Edits to a minibinder against a Nocardia DUF4254 protein

The target is a DUF4254 domain-containing protein from an unclassified Nocardia.

Target sequence, possibly a single domain of the protein: MISLYEYFAATDDATAAAAIQCAAASLGLPAIGMVTSINPALHMAKLESLLRRVDYDRVLDDPRWCAPLISITPGNGPRVVTITESLRDCLAVADSSSLAEAVTLWTHTRWQDAGKFAGREARLADFLDELAGLAREAASSTQQLYCWMSM

Starting minibinder: SEAERRILRTIKRYGMELLEAREAGAPAEDVRRLIREAKRFLASMEGIPEPTRKKASWNMELVRHLIRELEAA

Structure prediction before any mutation:
Amino acid sequence: MISLYEYFAATDDATAAAAIQCAAASLGLPAIGMVTSINPALHMAKLESLLRRVDYDRVLDDPRWCAPLISITPGNGPRVVTITESLRDCLAVADSSSLAEAVTLWTHTRWQDAGKFAGREARLADFLDELAGLAREAASSTQQLYCWMSM
Amino acid sequence: SEAERRILRTIKRYGMELLEAREAGAPAEDVRRLIREAKRFLASMEGIPEPTRKKASWNMELVRHLIRELEAA
């Protein structure tokens, strides 16, 4: 089983919802190439909690945390979810040391899986650099961040 | 309301924990315990007022989806 994720920016939720049926990059939206292991719920919550220095419950209270754009019948088909404005903003100003700390955090799980992230730190670091760049562009252009997910 | 916020937070947390278990390949015993707890919470949602259940519906369906996926593995 493989879940695919595409992180992208759009002016508003209506524009982002178009990505449910088409890849965001195909729509000309700023996007990061698809990834298989960085999901918008777990990894974005960990990242926001770290960068803002708040516990996860504060992150989960945000109504835009991983919120679906379209309410549809459960269980089938791709979705687009929102990324919080707080995460966009803190990513836009994050320094390299904070992003390096996030890589370390992402390689730790509640359950030890020593082999799963071995050799992937550089890939995670590259993704975070791209995500921070996307967030900077979105913040400067009054755009929101979103994630398409295959489910 | 604060009660509603706690309900929404709890279902979101189960979704996040189920995702972590899937991504990390959690031990079978931990997966079974998490599924049991999540199912118990989902059952308790029947007593929750409709406006709150509607707000929670996406996260409830995500939790159900992840439970099915983990049980099939």

All structures and effects on binding described here are computed predictions, not laboratory measurements.

The first round makes two edits to the binder, proline 27 to valine and histidine 65 to leucine. Compared with the starting design, our baseline, the binder carrying both shows essentially no change in predicted affinity. Leu65 rests against the target's Pro74, where the histidine only grazed Gly75. Val27, however, gives up the proline's packing on target Trp111, and the binder's Asp30 loses its hydrogen bond to that ring. Gains and losses may cancel, and neither edit is kept.

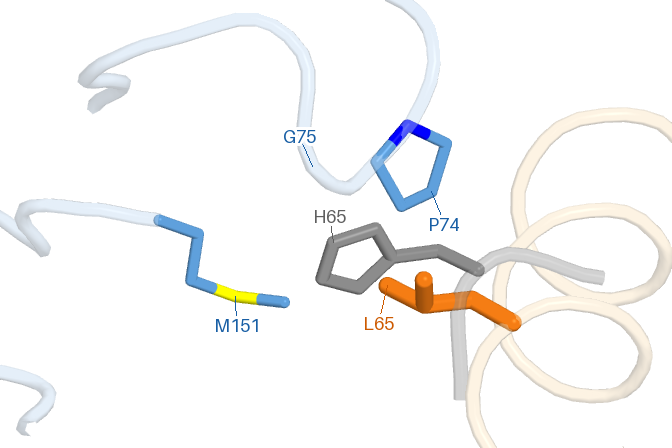
Histidine 65 to leucine near target Pro74 and Gly75, with the old side chain gray, the new one orange and target residues blue. Throughout, dashed lines are the polar contacts of just the one model drawn; the text counts only contacts that most of the models share.

The next round changes tryptophan 58 to tyrosine, in the binder's third helix. With this edit, binding would probably improve. The tryptophan lay against the target's Pro68 and Arg79. Tyrosine keeps those contacts, adds Pro74 and hydrogen bonds to Arg79, so a smaller ring with a hydroxyl seems a good match for this mix of prolines and a polar side chain. Tyr58 joins the baseline.

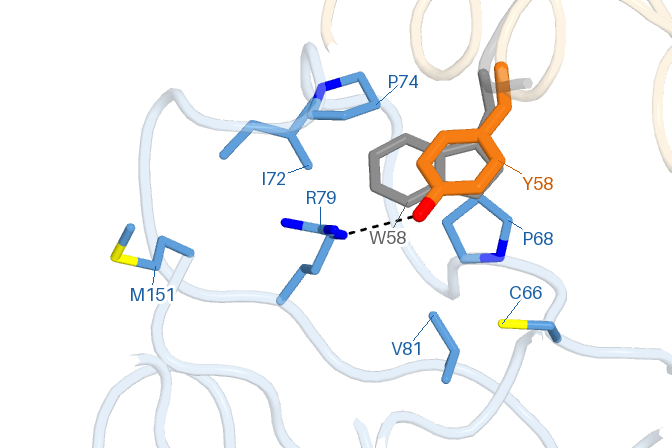
Tryptophan 58 to tyrosine among target Pro68, Pro74 and Arg79.

Arginine 9 to asparagine, in the first helix, gives a form predicted to perform worse than the baseline. The arginine packed on target Asp57 and formed a salt bridge with Asp61. Asparagine hydrogen bonds to Asp61 and the Asp57 backbone and touches Leu60, while the binder's Arg5 picks up a salt bridge to Asp61. These contacts look reasonable and do not readily explain the loss. The edit is dropped.

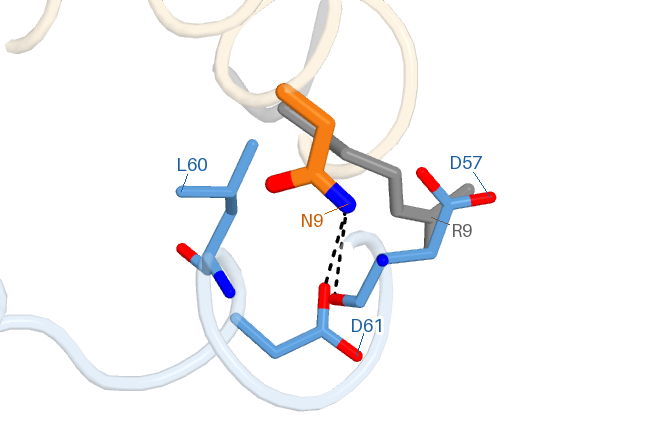
Arginine 9 to asparagine beside target Asp57, Leu60 and Asp61.

With leucine 19 to tryptophan, binding is expected to fall sharply. The leucine sits on the first helix against the target's Asn39 and Leu42, and the variant cannot be placed on the target with confidence. The likely trouble is that an indole is too bulky for this spot. Leu19 stays.

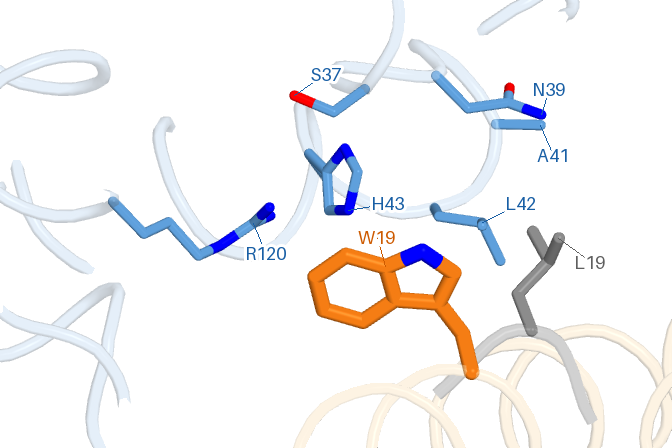
Leucine 19 to tryptophan near target Asn39, Ala41, Leu42 and His43.

The following round pairs arginine 9 to valine with leucine 62 to glutamine. This binder shows a gain in predicted affinity over the baseline. Val9 has no salt bridge to offer, but packs against target Asp57, Leu60 and Asp61. Next to it, the binder's Lys12 gains a hydrogen bond to the target's Asp62 backbone, and its Arg13 settles on Leu60. On the third helix, Gln62 touches target Pro74 as the leucine did. A compact nonpolar residue at 9 may help the first helix seat, though the credit cannot be split between the edits. Both are carried forward.

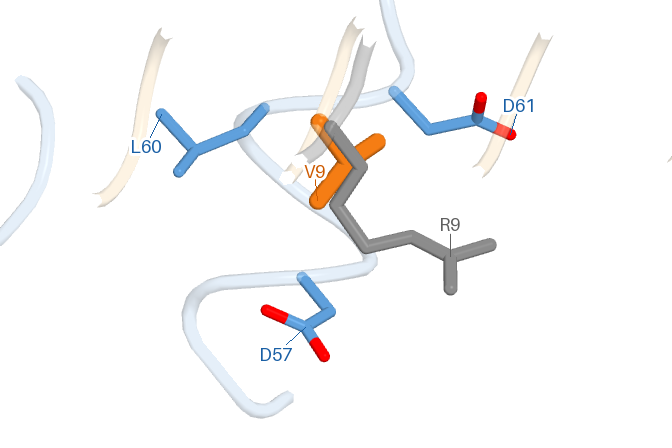
Arginine 9 to valine against target Asp57, Leu60 and Asp61.

If lysine 12 is changed to methionine, binding would probably be badly compromised. Lys12 does two jobs: its chain lies on target Leu60 and Trp65, and its amine hydrogen bonds to the backbone of Leu60 and Asp62. Methionine keeps the packing and even reaches Leu42 and Tyr56, but cannot donate those bonds, and the binder shifts on the target. The amine appears to fix the helix in place in a way extra hydrophobic contact does not. The lysine is retained.

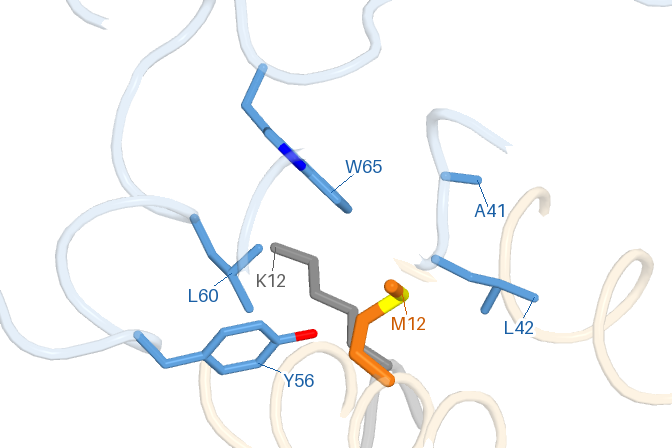
Lysine 12 to methionine near target Leu42, Tyr56, Leu60 and Trp65, with the old binder laid onto the new pose.

Arginine 40 to glutamate, on the second helix, yields a form predicted to outperform the baseline. Neither side chain makes a lasting contact with the target, so the interface offers no explanation. The charge reversal might act on the binder's own fold or overall charge, but that is a guess. Glu40 enters the baseline.

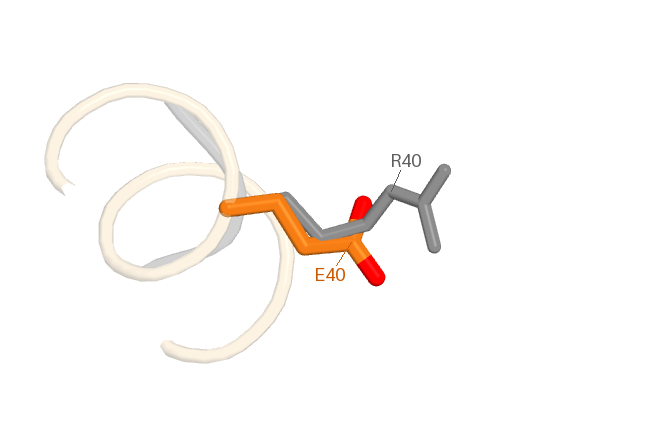
Arginine 40 to glutamate, with no target residue close enough to be drawn.

With glutamate 61 to serine, binding is expected to stay about level. The binder's Glu61, on the third helix, rests on the target's Thr73 and Pro74, and serine keeps only Pro74. The glutamate had no salt bridge here, which may be why shortening it costs so little. The baseline is unchanged.

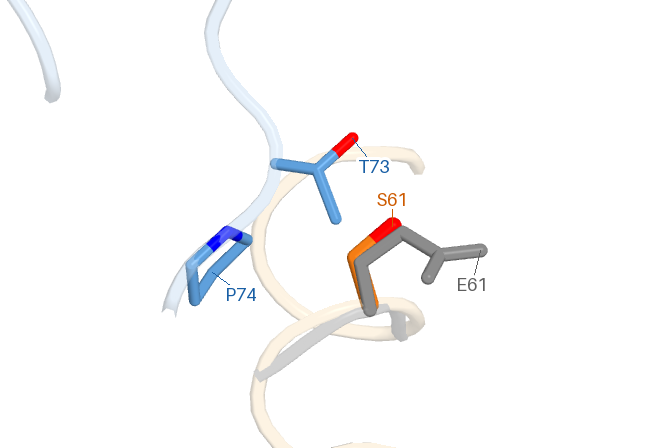
Glutamate 61 to serine beside target Thr73 and Pro74.

Lysine 12 to methionine comes up again, now with Glu40 present. The variant shows a large loss of predicted affinity. This time the model finds no reliable binding arrangement at all, again suggesting that the lysine's bonds to the target backbone matter. The edit is discarded.

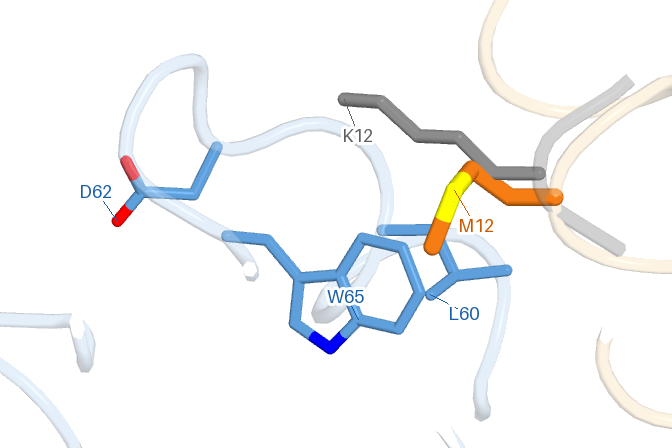
Lysine 12 to methionine near target Leu60, Asp62 and Trp65, with the variant laid onto the earlier design's pose.

Were lysine 12 changed to glycine, binding would probably suffer severely. Glycine removes both the hydrogen bonds and the packing on target Leu60 and Trp65, and it tends to loosen a helix too. The binder's placement is again uncertain. What glycine and methionine have in common is the missing amine, and Lys12 remains.

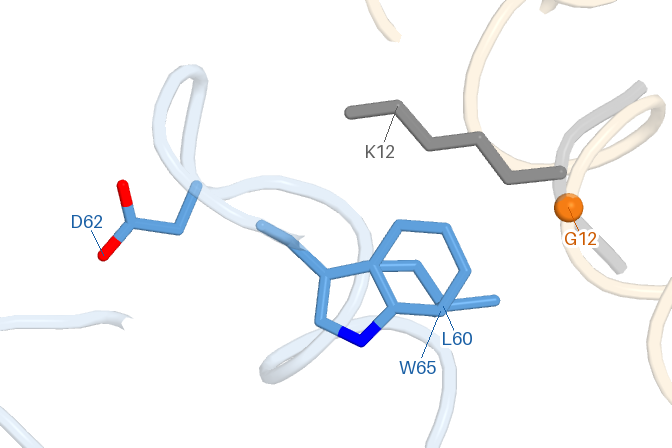
Lysine 12 to glycine near target Leu60, Asp62 and Trp65, with the variant laid onto the earlier design's pose.

The glutamate 61 to aspartate form is predicted to perform on a par with the baseline. The shorter acid still touches target Thr73 and Pro74. Together with the serine result, this suggests a position fairly indifferent to length and charge. Glu61 is left in place.

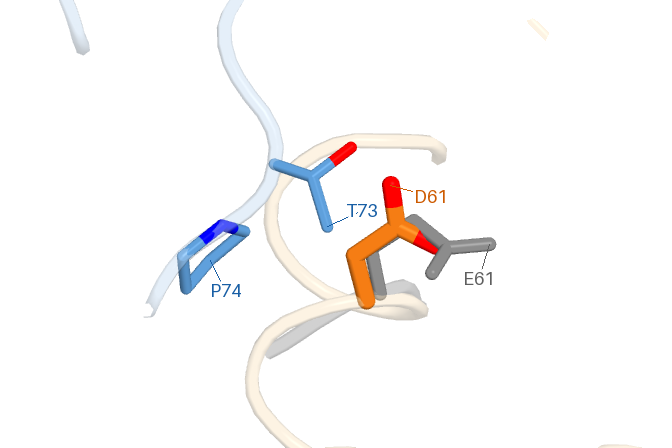
Glutamate 61 to aspartate beside target Thr73 and Pro74.

With valine 9 to lysine, binding is expected to drop steeply. Lysine touches the same target residues, Asp57, Leu60 and Asp61, and adds a salt bridge to Asp61. But the binder's Arg13 comes away from target Tyr56 and Leu60, and its Tyr58 loses the hydrogen bond to Arg79. Since arginine and asparagine also bond to Asp61 without being part of the baseline now, I infer that close nonpolar fit counts for more here than pairing with that acid. Val9 stays.

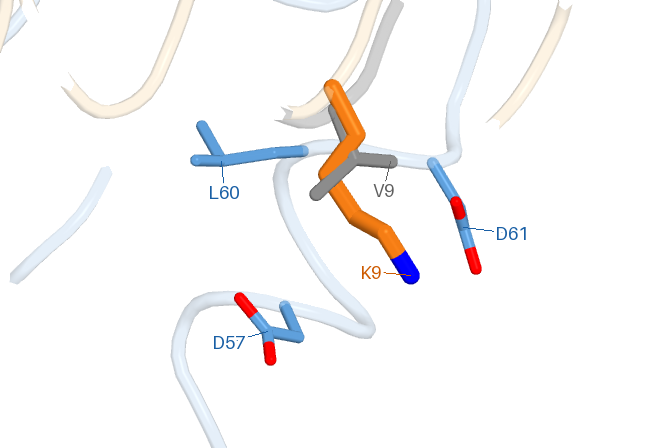
Valine 9 to lysine against target Asp57, Leu60 and Asp61.

Another round combines glutamate 17 to aspartate with alanine 24 to glutamate. The resulting binder shows about the same predicted affinity as the baseline. Asp17 forms a salt bridge with target Arg110, which Glu17 only brushed. Glu24 keeps the alanine's contacts with target Thr109 and Gln112, and adds a salt bridge to Lys46, packing on Trp111 and a hydrogen bond to the Arg110 backbone. Perhaps the extra pairs bring little because the binder's Glu20 already engages both basic residues. Neither edit is adopted.

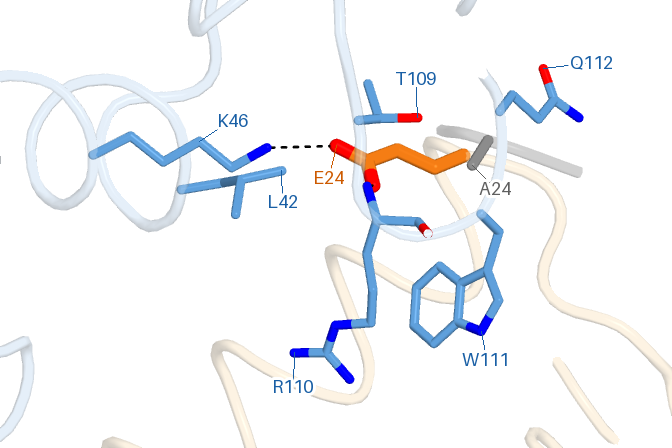
Alanine 24 to glutamate among target Lys46, Thr109, Arg110, Trp111 and Gln112.

Changing glutamate 20 to arginine would probably weaken binding greatly. Glu20 lies on target Leu42 and Trp111 while forming salt bridges with Lys46 and Arg110. Arginine loses all of this and puts a positive charge next to Lys46. The binder's Arg13, Met16 and Ala21 also shed contacts, as though repulsion were prying the helix away. The glutamate is kept.

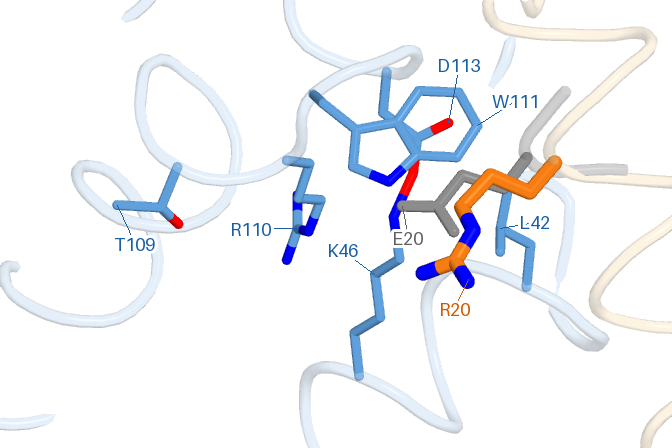
Glutamate 20 to arginine near target Leu42, Lys46, Arg110 and Trp111.

Arginine 13 to leucine together with glutamate 17 to threonine gives a form predicted to perform far worse than the baseline. Leu13 still meets target Leu60, but loses the arginine's packing on Tyr56 and its salt bridge to Asp57. Thr17 trades a glancing contact with target Arg110 for one with Trp111, and the binder's Glu23 loses its salt bridge to Lys116. Position 13 is the likelier cause, having had more to lose, but it is not tested alone. Both edits are dropped.

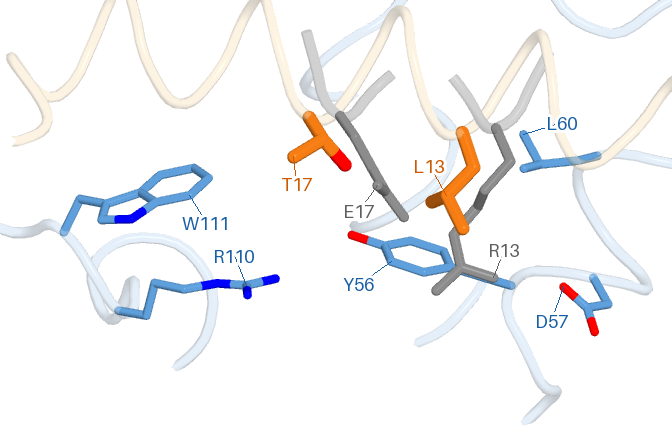
Arginine 13 to leucine and glutamate 17 to threonine near target Tyr56, Asp57, Leu60, Arg110 and Trp111.

With arginine 5 to glutamine and methionine 16 to valine, binding is expected to remain roughly level. Gln5 touches target Asp61 without the arginine's salt bridge. Val16 leaves the methionine's patch of target Leu42, Ala45 and Tyr56 and contacts Trp65 instead. Staying hydrophobic at 16 may be enough, although the contacts do not fully explain the tolerance. The baseline stands.

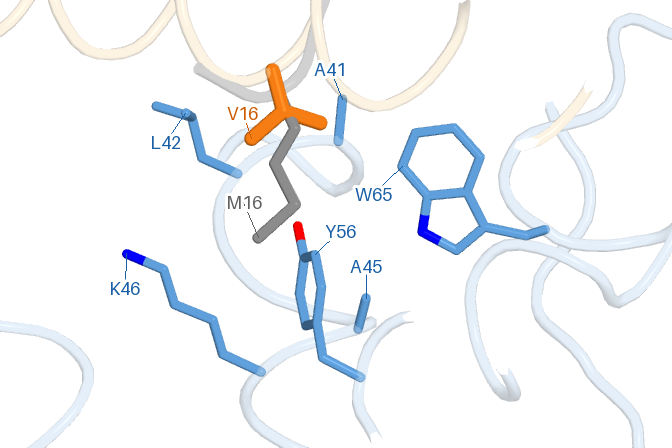
Methionine 16 to valine among target Leu42, Ala45, Tyr56 and Trp65.

The best design overall therefore carries tyrosine 58, valine 9, glutamine 62 and glutamate 40. It is predicted to bind far better than the starting design, with a confidently modelled interface.

Final sequence: SEAERRILVTIKRYGMELLEAREAGAPAEDVRRLIREAKEFLASMEGIPEPTRKKASYNMEQVRHLIRELEAA

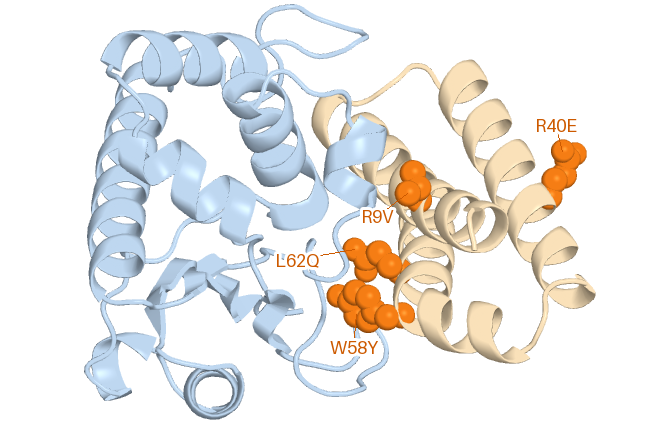
The final complex, with the target pale blue, the binder pale orange and side chains that differ from the start as orange spheres.

For this target, the predictions favor an interface carried mainly by the binder's first helix. It wants lysine at 12 to reach the target backbone at Leu60 and Asp62, and glutamate at 20 to pair with Lys46 and Arg110. Arginine at 13, facing target Asp57, is probably worth keeping. Between these charges go modest hydrophobic side chains: valine at 9, leucine at 19, and methionine or perhaps valine at 16. Binder residues 21, 26, 27 and 30 gather around target Trp111, and on the third helix tyrosine is preferred to tryptophan at 58, against Pro68, Pro74 and Arg79. Glutamate is favored at 40 for reasons the contacts do not reveal, and position 61 is forgiving.

The predictions argue against removing the amine at 12, a positive charge at 20, tryptophan at 19, and lysine or asparagine at 9. They also caution against counting on extra salt bridges, which bring no predicted gain when added at 9, or at 17 and 24.